Q: Which surface of the target, a nucleoside 2-deoxyribosyltransferase from Pseudomonadota, does this minibinder cover?

Target: MNQPPKLKIYLAGGFNSGWQMQARHELINFEIFDPSSHAIQDPKAYTEWDLNAIEQSDIVLANMEHTNPGGYSLALEVGFAKALSKRIILVDQVVDAQIKKYFEMVRQCSDVVVTNLPAALSLLNSY

Starting binder: MDDDDLSEEIYRLAARIVAMLFYIQILKRLLEDLKFSEEQQEDMEEEISDAAEFAGDYFSELVKVVRESN

Modelled complex:
Amino acid sequence: MNQPPKLKIYLAGGFNSGWQMQARHELINFEIFDPSSHAIQDPKAYTEWDLNAIEQSDIVLANMEHTNPGGYSLALEVGFAKALSKRIILVDQVVDAQIKKYFEMVRQCSDVVVTNLPAALSLLNSY
Amino acid sequence: MDDDDLSEEIYRLAARIVAMLFYIQILKRLLEDLKFSEEQQEDMEEEISDAAEFAGDYFSELVKVVRESN
Repeated sequence: MNQPPKLKIYLAGGFNSGWQMQARHELINFEIFDPSSHAIQDPKAYTEWDLNAIEQSDIVLANMEHTNPGGYSLALEVGFAKALSKRIILVDQVVDAQIKKYFEMVRQCSDVVVTNLPAALSLLNSY
Repeated sequence: MDDDDLSEEIYRLAARIVAMLFYIQILKRLLEDLKFSEEQQEDMEEEISDAAEFAGDYFSELVKVVRESN
């Protein structure tokens, strides 16, 4: 009769690969906050949108792609989520040893670390 | 605003400040240790400046919230 409240997932990561579309397609039982879907151009406005979405979320799915240096703001989002005691699932695809070194704190803030997006999506759908 | 709501507002503002300072630190370490193009360096330095401004604004709001609760 009653449906349980949907868990809310914020998608943290770079936009260049379009991985957010796959996540939205496969996570049909969740409410998704997808920052790649808002067309907000003003940095102050999209930063506020993103932080507010994290505050409202239950889970942050962070996709750390190996070729996306422009995704460094993922560290901001993971740090904020950790401070708010959100559950953090990290897809760690970084291969560059120097980048790995400086993003170790992101891994340590994460509750679960996997190495590919399908693994994270499968885990979330087992909830 | 009751005490629980006030405490949550303070916590959320503090979390925003800490997140901005965390990001600044990561960007500074990347700039110190890795080679980036001149354009990339300028973009990252602008990100640092923007994050510092956000942190300052959130701190000002935090002070206002505390003062108005007294």

A: A mostly helical one. The binder's first helix runs from the target's acidic E48 and E55, across its hydrophobic L76 and F80, to its Y72 and Y102. The second helix lies against target K44, T47, E48 and Y72. All structures and outcomes here are computed, not measured.

Q: The first design is R16Y+D33W, both in helix 1. R16 forms salt bridges with target E48 and E55, hydrogen-bonds to N52 and lies against L51 and F80. D33 hydrogen-bonds to target Y102. What is the expected outcome?

A: Binding is likely much impaired, so the start stays. No reliable pose emerges. Losing the positive charge beside the target's glutamates may hurt, but the bulky tryptophan could too.

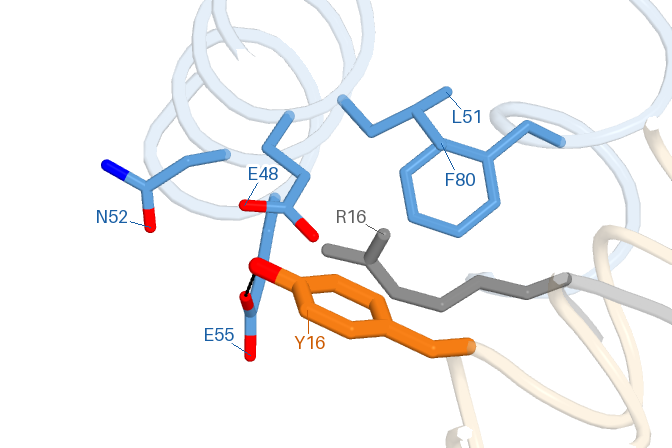
R16Y near target E48, E55 and F80, with the old side chain gray, the new one orange and target residues blue. The close-ups each come from a single predicted structure, whose polar contacts are dashed; only those that persist from model to model count as bonds in the text.

Q: Does R16K+L30M favour or disfavour binding? L30, in helix 1, rests on target Y72 and Y102.

A: Neither, by prediction, and it is not kept. K16 retains target E55, L51 and F80 but lets go of E48 and N52. M30 adds target I99 and F103. The changes may be harmless or may offset each other.

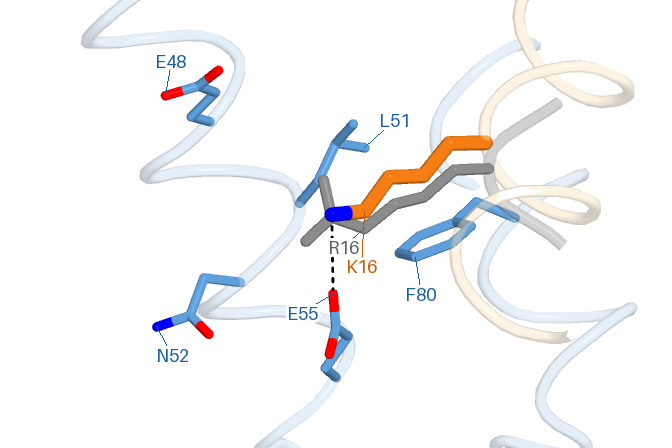
R16K beside target E48, L51, E55 and F80.

Q: F22, in helix 1, covers target A75, G79 and M105, while the loop's L34 touches target Q98. Does F22L+L34E strengthen or weaken the complex?

A: It is predicted to weaken it, leaving no dependable pose, and is dropped. Small target residues leave room for a ring that leucine may not fill, though the new charge at 34 could also be responsible.

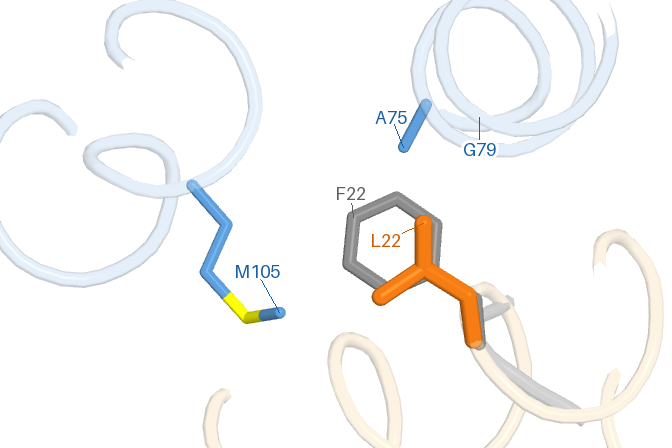
F22L with target A75, G79 and M105.

Q: Does L30F+L34V gain or lose affinity? These leucines meet the target's Y72, Y102 and Q98.

A: It loses predicted affinity and is set aside. F30 adds target F103, and V34 adds target Y102, so the contacts don't explain the loss. A rigid ring may fit awkwardly among the target's aromatics.

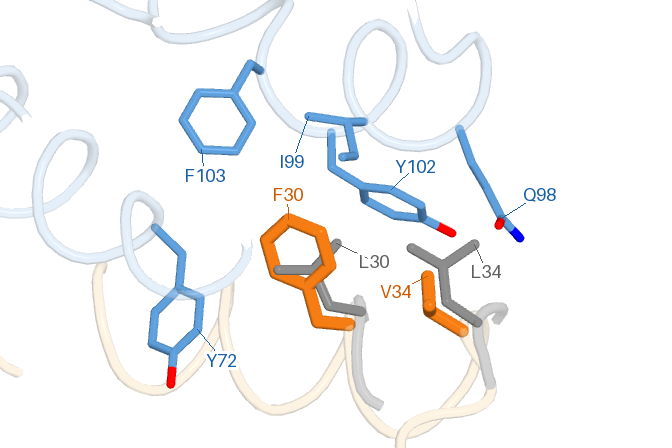
L30F+L34V among target Y72, Q98, Y102 and F103.

Q: Y23, in helix 1, lies on target Y72, S73 and L76, and M44, in helix 2, also meets that Y72. True or false: Y23M+M44E weakens binding.

A: True in the prediction, so the start remains. The binder cannot be placed with confidence. Removing a ring and adding a charge may both disturb the packing around target Y72.

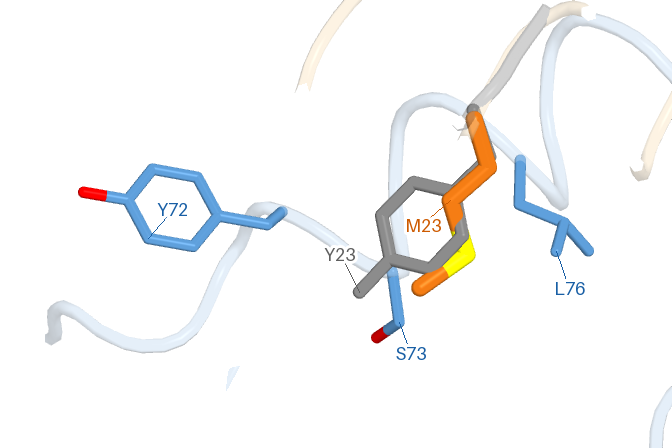
Y23M beside target Y72, S73 and L76.

Q: A15, in helix 1, sits against target F80 and L84. Y58, in helix 2, hydrogen-bonds to target E48. Any penalty from A15E+Y58F?

A: Yes, a large predicted one, with no trustworthy pose, and the pair is discarded. Glutamate would push a charge into a tight hydrophobic spot, and phenylalanine lacks the hydroxyl for the hydrogen bond. Either could matter.

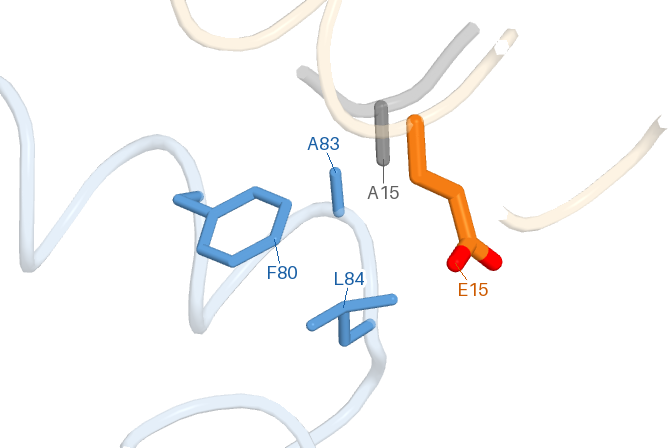
A15E near target F80, A83 and L84.

Q: What is expected of Y23N+D33Y+F54Y? Y23 and D33 meet the target around Y72 and Y102, and F54, in helix 2, leans on target K44 and T47.

A: Binding is likely far poorer than for the start, which stands. There is no reliable pose to inspect. Asparagine probably covers too little of target Y72 and L76, but the three changes cannot be separated.

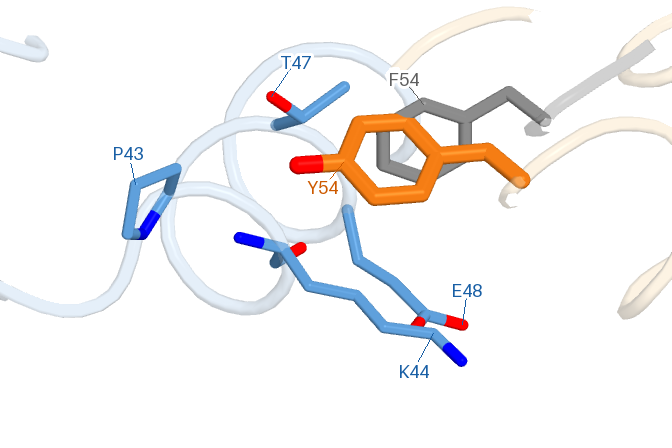
F54Y near target P43, K44, T47 and E48.

Q: R12, in helix 1, forms a salt bridge with target E55. D43, in helix 2, has no lasting target contact. How does R12K+D43Y affect binding?

A: It strongly favours predicted binding and becomes the best design so far. K12 keeps the salt bridge. Y43 settles on target P69 and G70, and the binder's Q40 and M44 now reach that proline too. Aromatic rings pack well against proline, so this added surface is a plausible cause, although neither change appears alone.

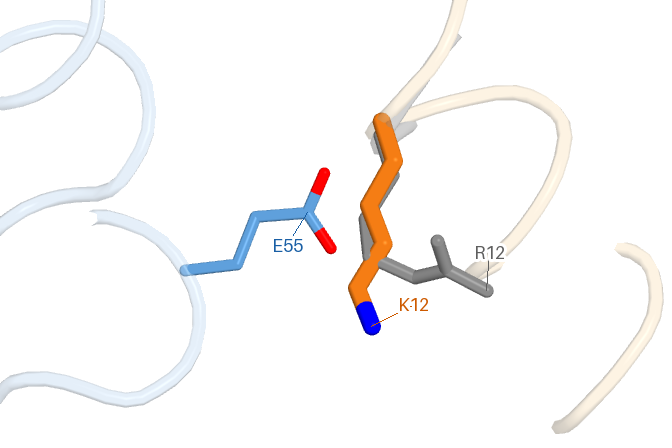
R12K beside target E55.

Q: On this background, does R16K+L30M strengthen or weaken the complex? R16 has its original partners, and L30 touches target Y72, Y102 and F103.

A: The modelled complex weakens, so the pair is left out. K16 again gives up target E48 and N52. M30 adds target I99, but the binder's F36 loses target P69 and Y72. That disturbance near the loop may be why a previously neutral pair now costs something.

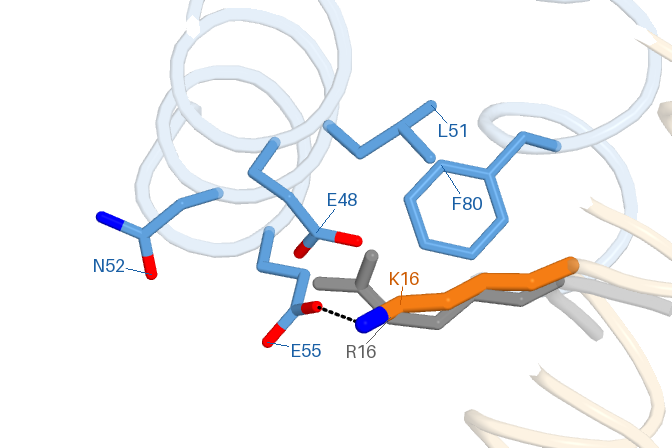
R16K with target E48, N52, E55 and F80.

Q: Does R16K+R29E+F54L gain or lose affinity? Besides R16 at the target's glutamates, it involves R29, in helix 1 against target Y102, and F54, on target K44 and T47.

A: It gains predicted affinity, and all three changes carry forward. E29 and L54 keep their predecessors' partners, and K16 holds target E55, L51 and F80. The binder's Y11 adds packing with target A83 and its A19 with target L76, while its A15 leaves target L84. No single cause stands out, but lysine is evidently acceptable at 16, which casts suspicion on L30M in the previous design.

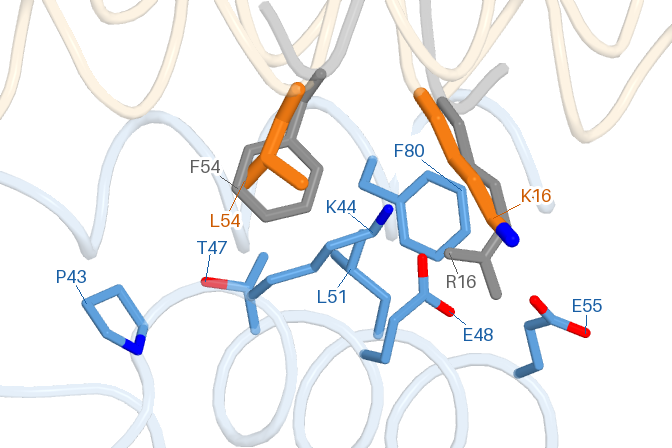
R16K+F54L with target K44, T47, L51, E55 and F80.

Q: K16 pairs with target E55, F22 touches target A75 and M105, and M44 touches target P69 and Y72. True or false: K16R+F22H+M44W weakens binding.

A: True, and by a wide predicted margin, so none is kept. No confident placement results. Arginine was accommodated earlier, so the likelier culprits are a polar histidine on a hydrophobic patch or an oversized tryptophan.

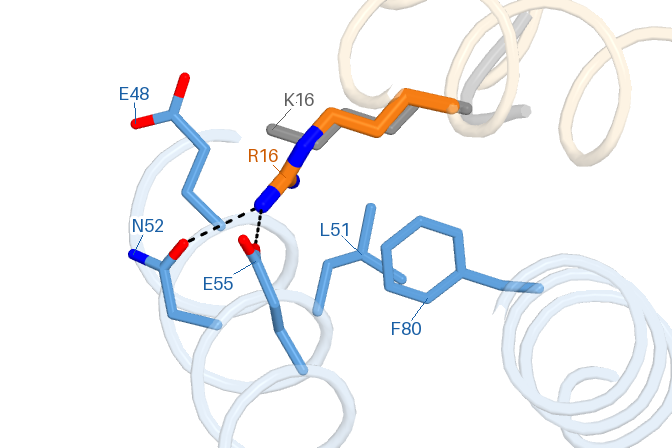
K16R near target E48, L51, E55 and F80.

Q: L34 touches target Q98, and D50, in helix 2, only grazes target P43. Any penalty from L34V+D50F?

A: None; the prediction is a bonus, making this the best design so far. F50 lies on target P43 and K44, plausibly another useful meeting of ring and proline. V34 touches target Q98 and I99, and the backbone of the binder's D33 hydrogen-bonds to that Q98. The credit cannot be divided, but valine's presence here suggests L30F was the trouble in their earlier pairing.

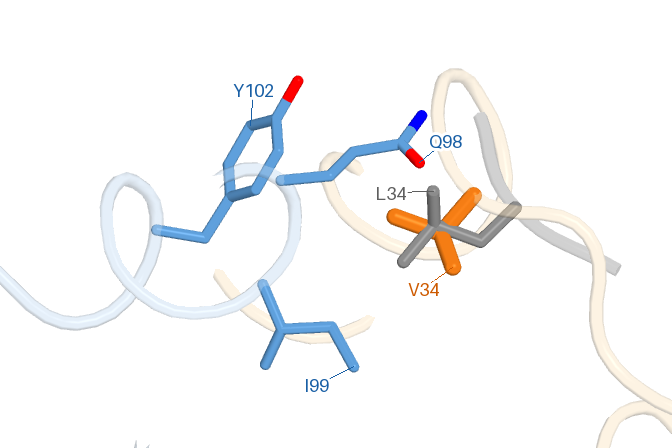
L34V beside target Q98, I99 and Y102.

Q: What is expected of E8L+I48V? Neither E8, in helix 1, nor I48, in helix 2, stays in touch with the target.

A: Binding is likely comparable, and the best design so far is unchanged. The new side chains also stay clear of the target, which probably explains it.

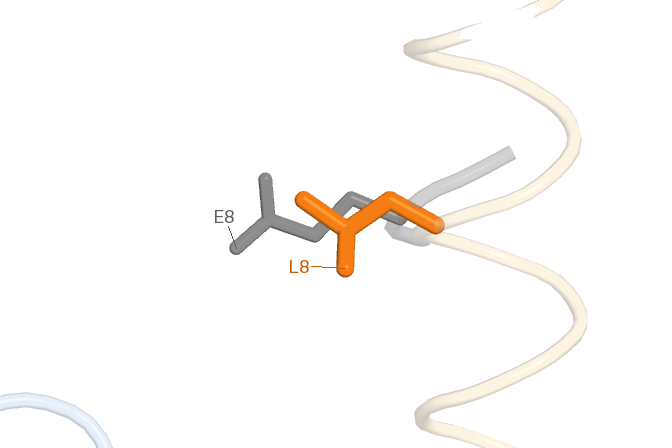
E8L, with no target residue near enough to draw.

Q: M44 rests on target P69 and Y72, and D57, in helix 2, forms a salt bridge with target K44. Does M44F+D57E favour or disfavour binding?

A: It heavily disfavours computed binding and is dropped. Both new residues keep the old partners, but the binder's L27 and F36 lose target Y72, and F36 also loses target P69. A stiff ring at 44 may displace neighbours that flexible methionine accommodates.

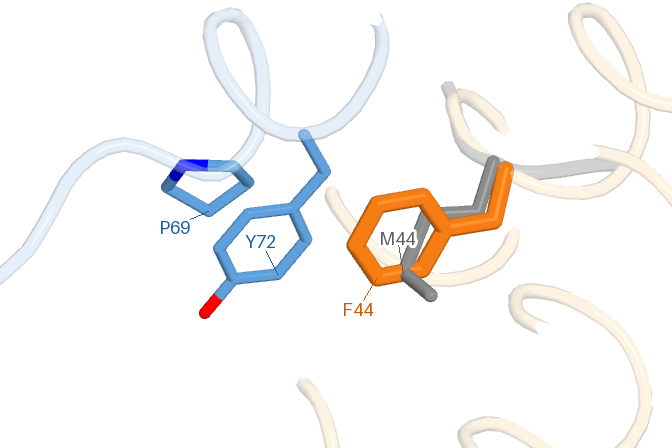
M44F against target P69 and Y72.

Q: D4, early in helix 1, has no steady target partner. L30 now touches target Y72, I99, Y102 and F103. Does D4E+L30M strengthen or weaken the complex?

A: It weakens the predicted complex and is not adopted. E4 stays away from the target. M30 loses target I99, which the binder's F36 picks up, and the binder's F36, Y43 and M44 all leave target P69. Methionine is the likelier cause, perhaps costly only once that proline is engaged.

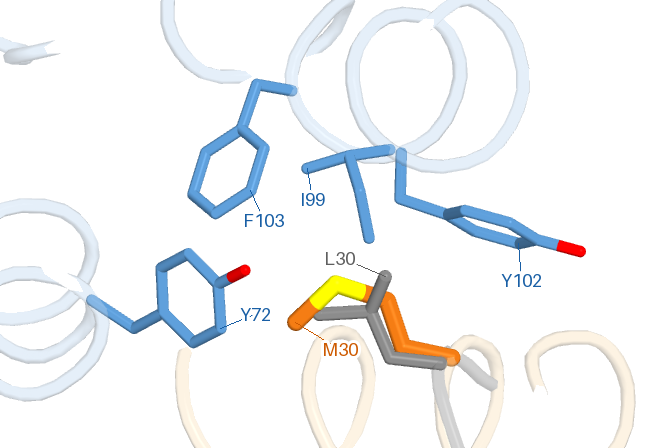
L30M among target Y72, I99, Y102 and F103.

Q: Y23 covers target Y72, S73 and L76. L54 touches target K44 and T47, and Y58 meets target E48 and L51. Does Y23L+L54K+Y58M gain or lose affinity?

A: Predicted affinity falls sharply, so it is discarded. L23 misses target Y72, K54 and M58 hold no steady contact, and the binder's D57 loses its salt bridge. Lysine may also be repelled by target K44. With both helices losing packing, blame may be shared.

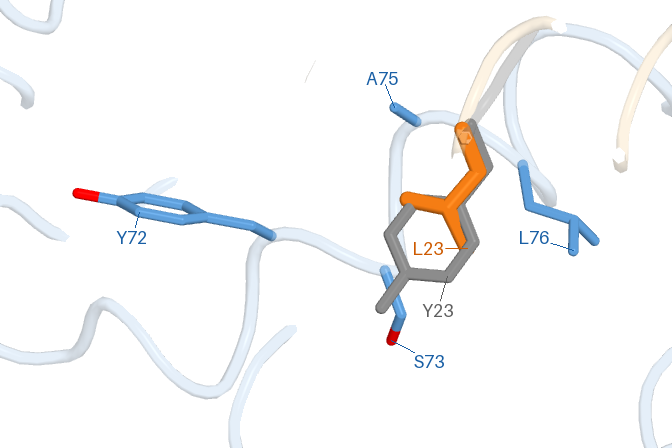
Y23L with target Y72, S73, A75 and L76.

Q: D2, near the binder's start, has no regular target contact. V34 touches target Q98 and I99, and Y43 covers target P69 and G70. True or false: D2T+V34P+Y43F weakens binding.

A: True, the predicted loss is large, and it is not kept. T2 and P34 make no steady contact, and F43 only brushes target Y72. The binder's D33 loses its backbone bond to target Q98, although its K35 gains a salt bridge with target D96. Proline may reshape the loop, or the tyrosine hydroxyl may matter.

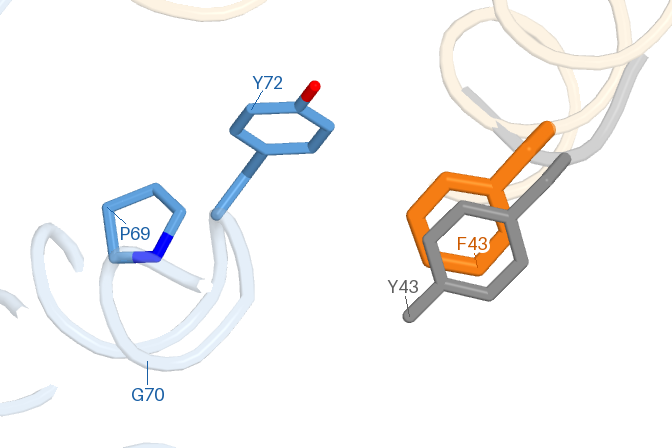
Y43F near target P69, G70 and Y72.

Q: Which design is best overall?

A: The one carrying R12K+R16K+R29E+L34V+D43Y+D50F+F54L. It is predicted to bind far better than the start, with a confidently modelled interface.

Final binder: MDDDDLSEEIYKLAAKIVAMLFYIQILKELLEDVKFSEEQQEYMEEEISFAAELAGDYFSELVKVVRESN

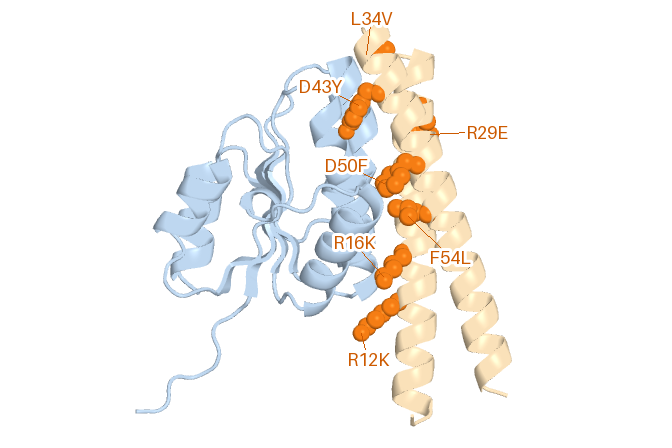
The final complex, target pale blue and binder pale orange, with side chains that differ from the start as orange spheres.

Q: What does this target want from a binder?

A: Along helix 1, the predictions favour positive side chains at 12 and 16, facing target E55 and E48, and small A15 against target F80. They favour rings at 22 and 23, over the target's G79 and Y72 patches, and leucine at 30 among its aromatics. In the loop, valine at 34 suits target Q98 and I99.

On helix 2, they favour Y43 and F50 on target P69 and P43, flexible M44 beside target Y72, nonpolar L54 and acidic D57 by target K44, and Y58 bonding to target E48.

They argue against charges at 15, 44 or 54, bulky rings at 30, 33 or 44, methionine at 30, proline at 34, and replacing F22 or Y23. Since changes always came in groups, each preference is an inference.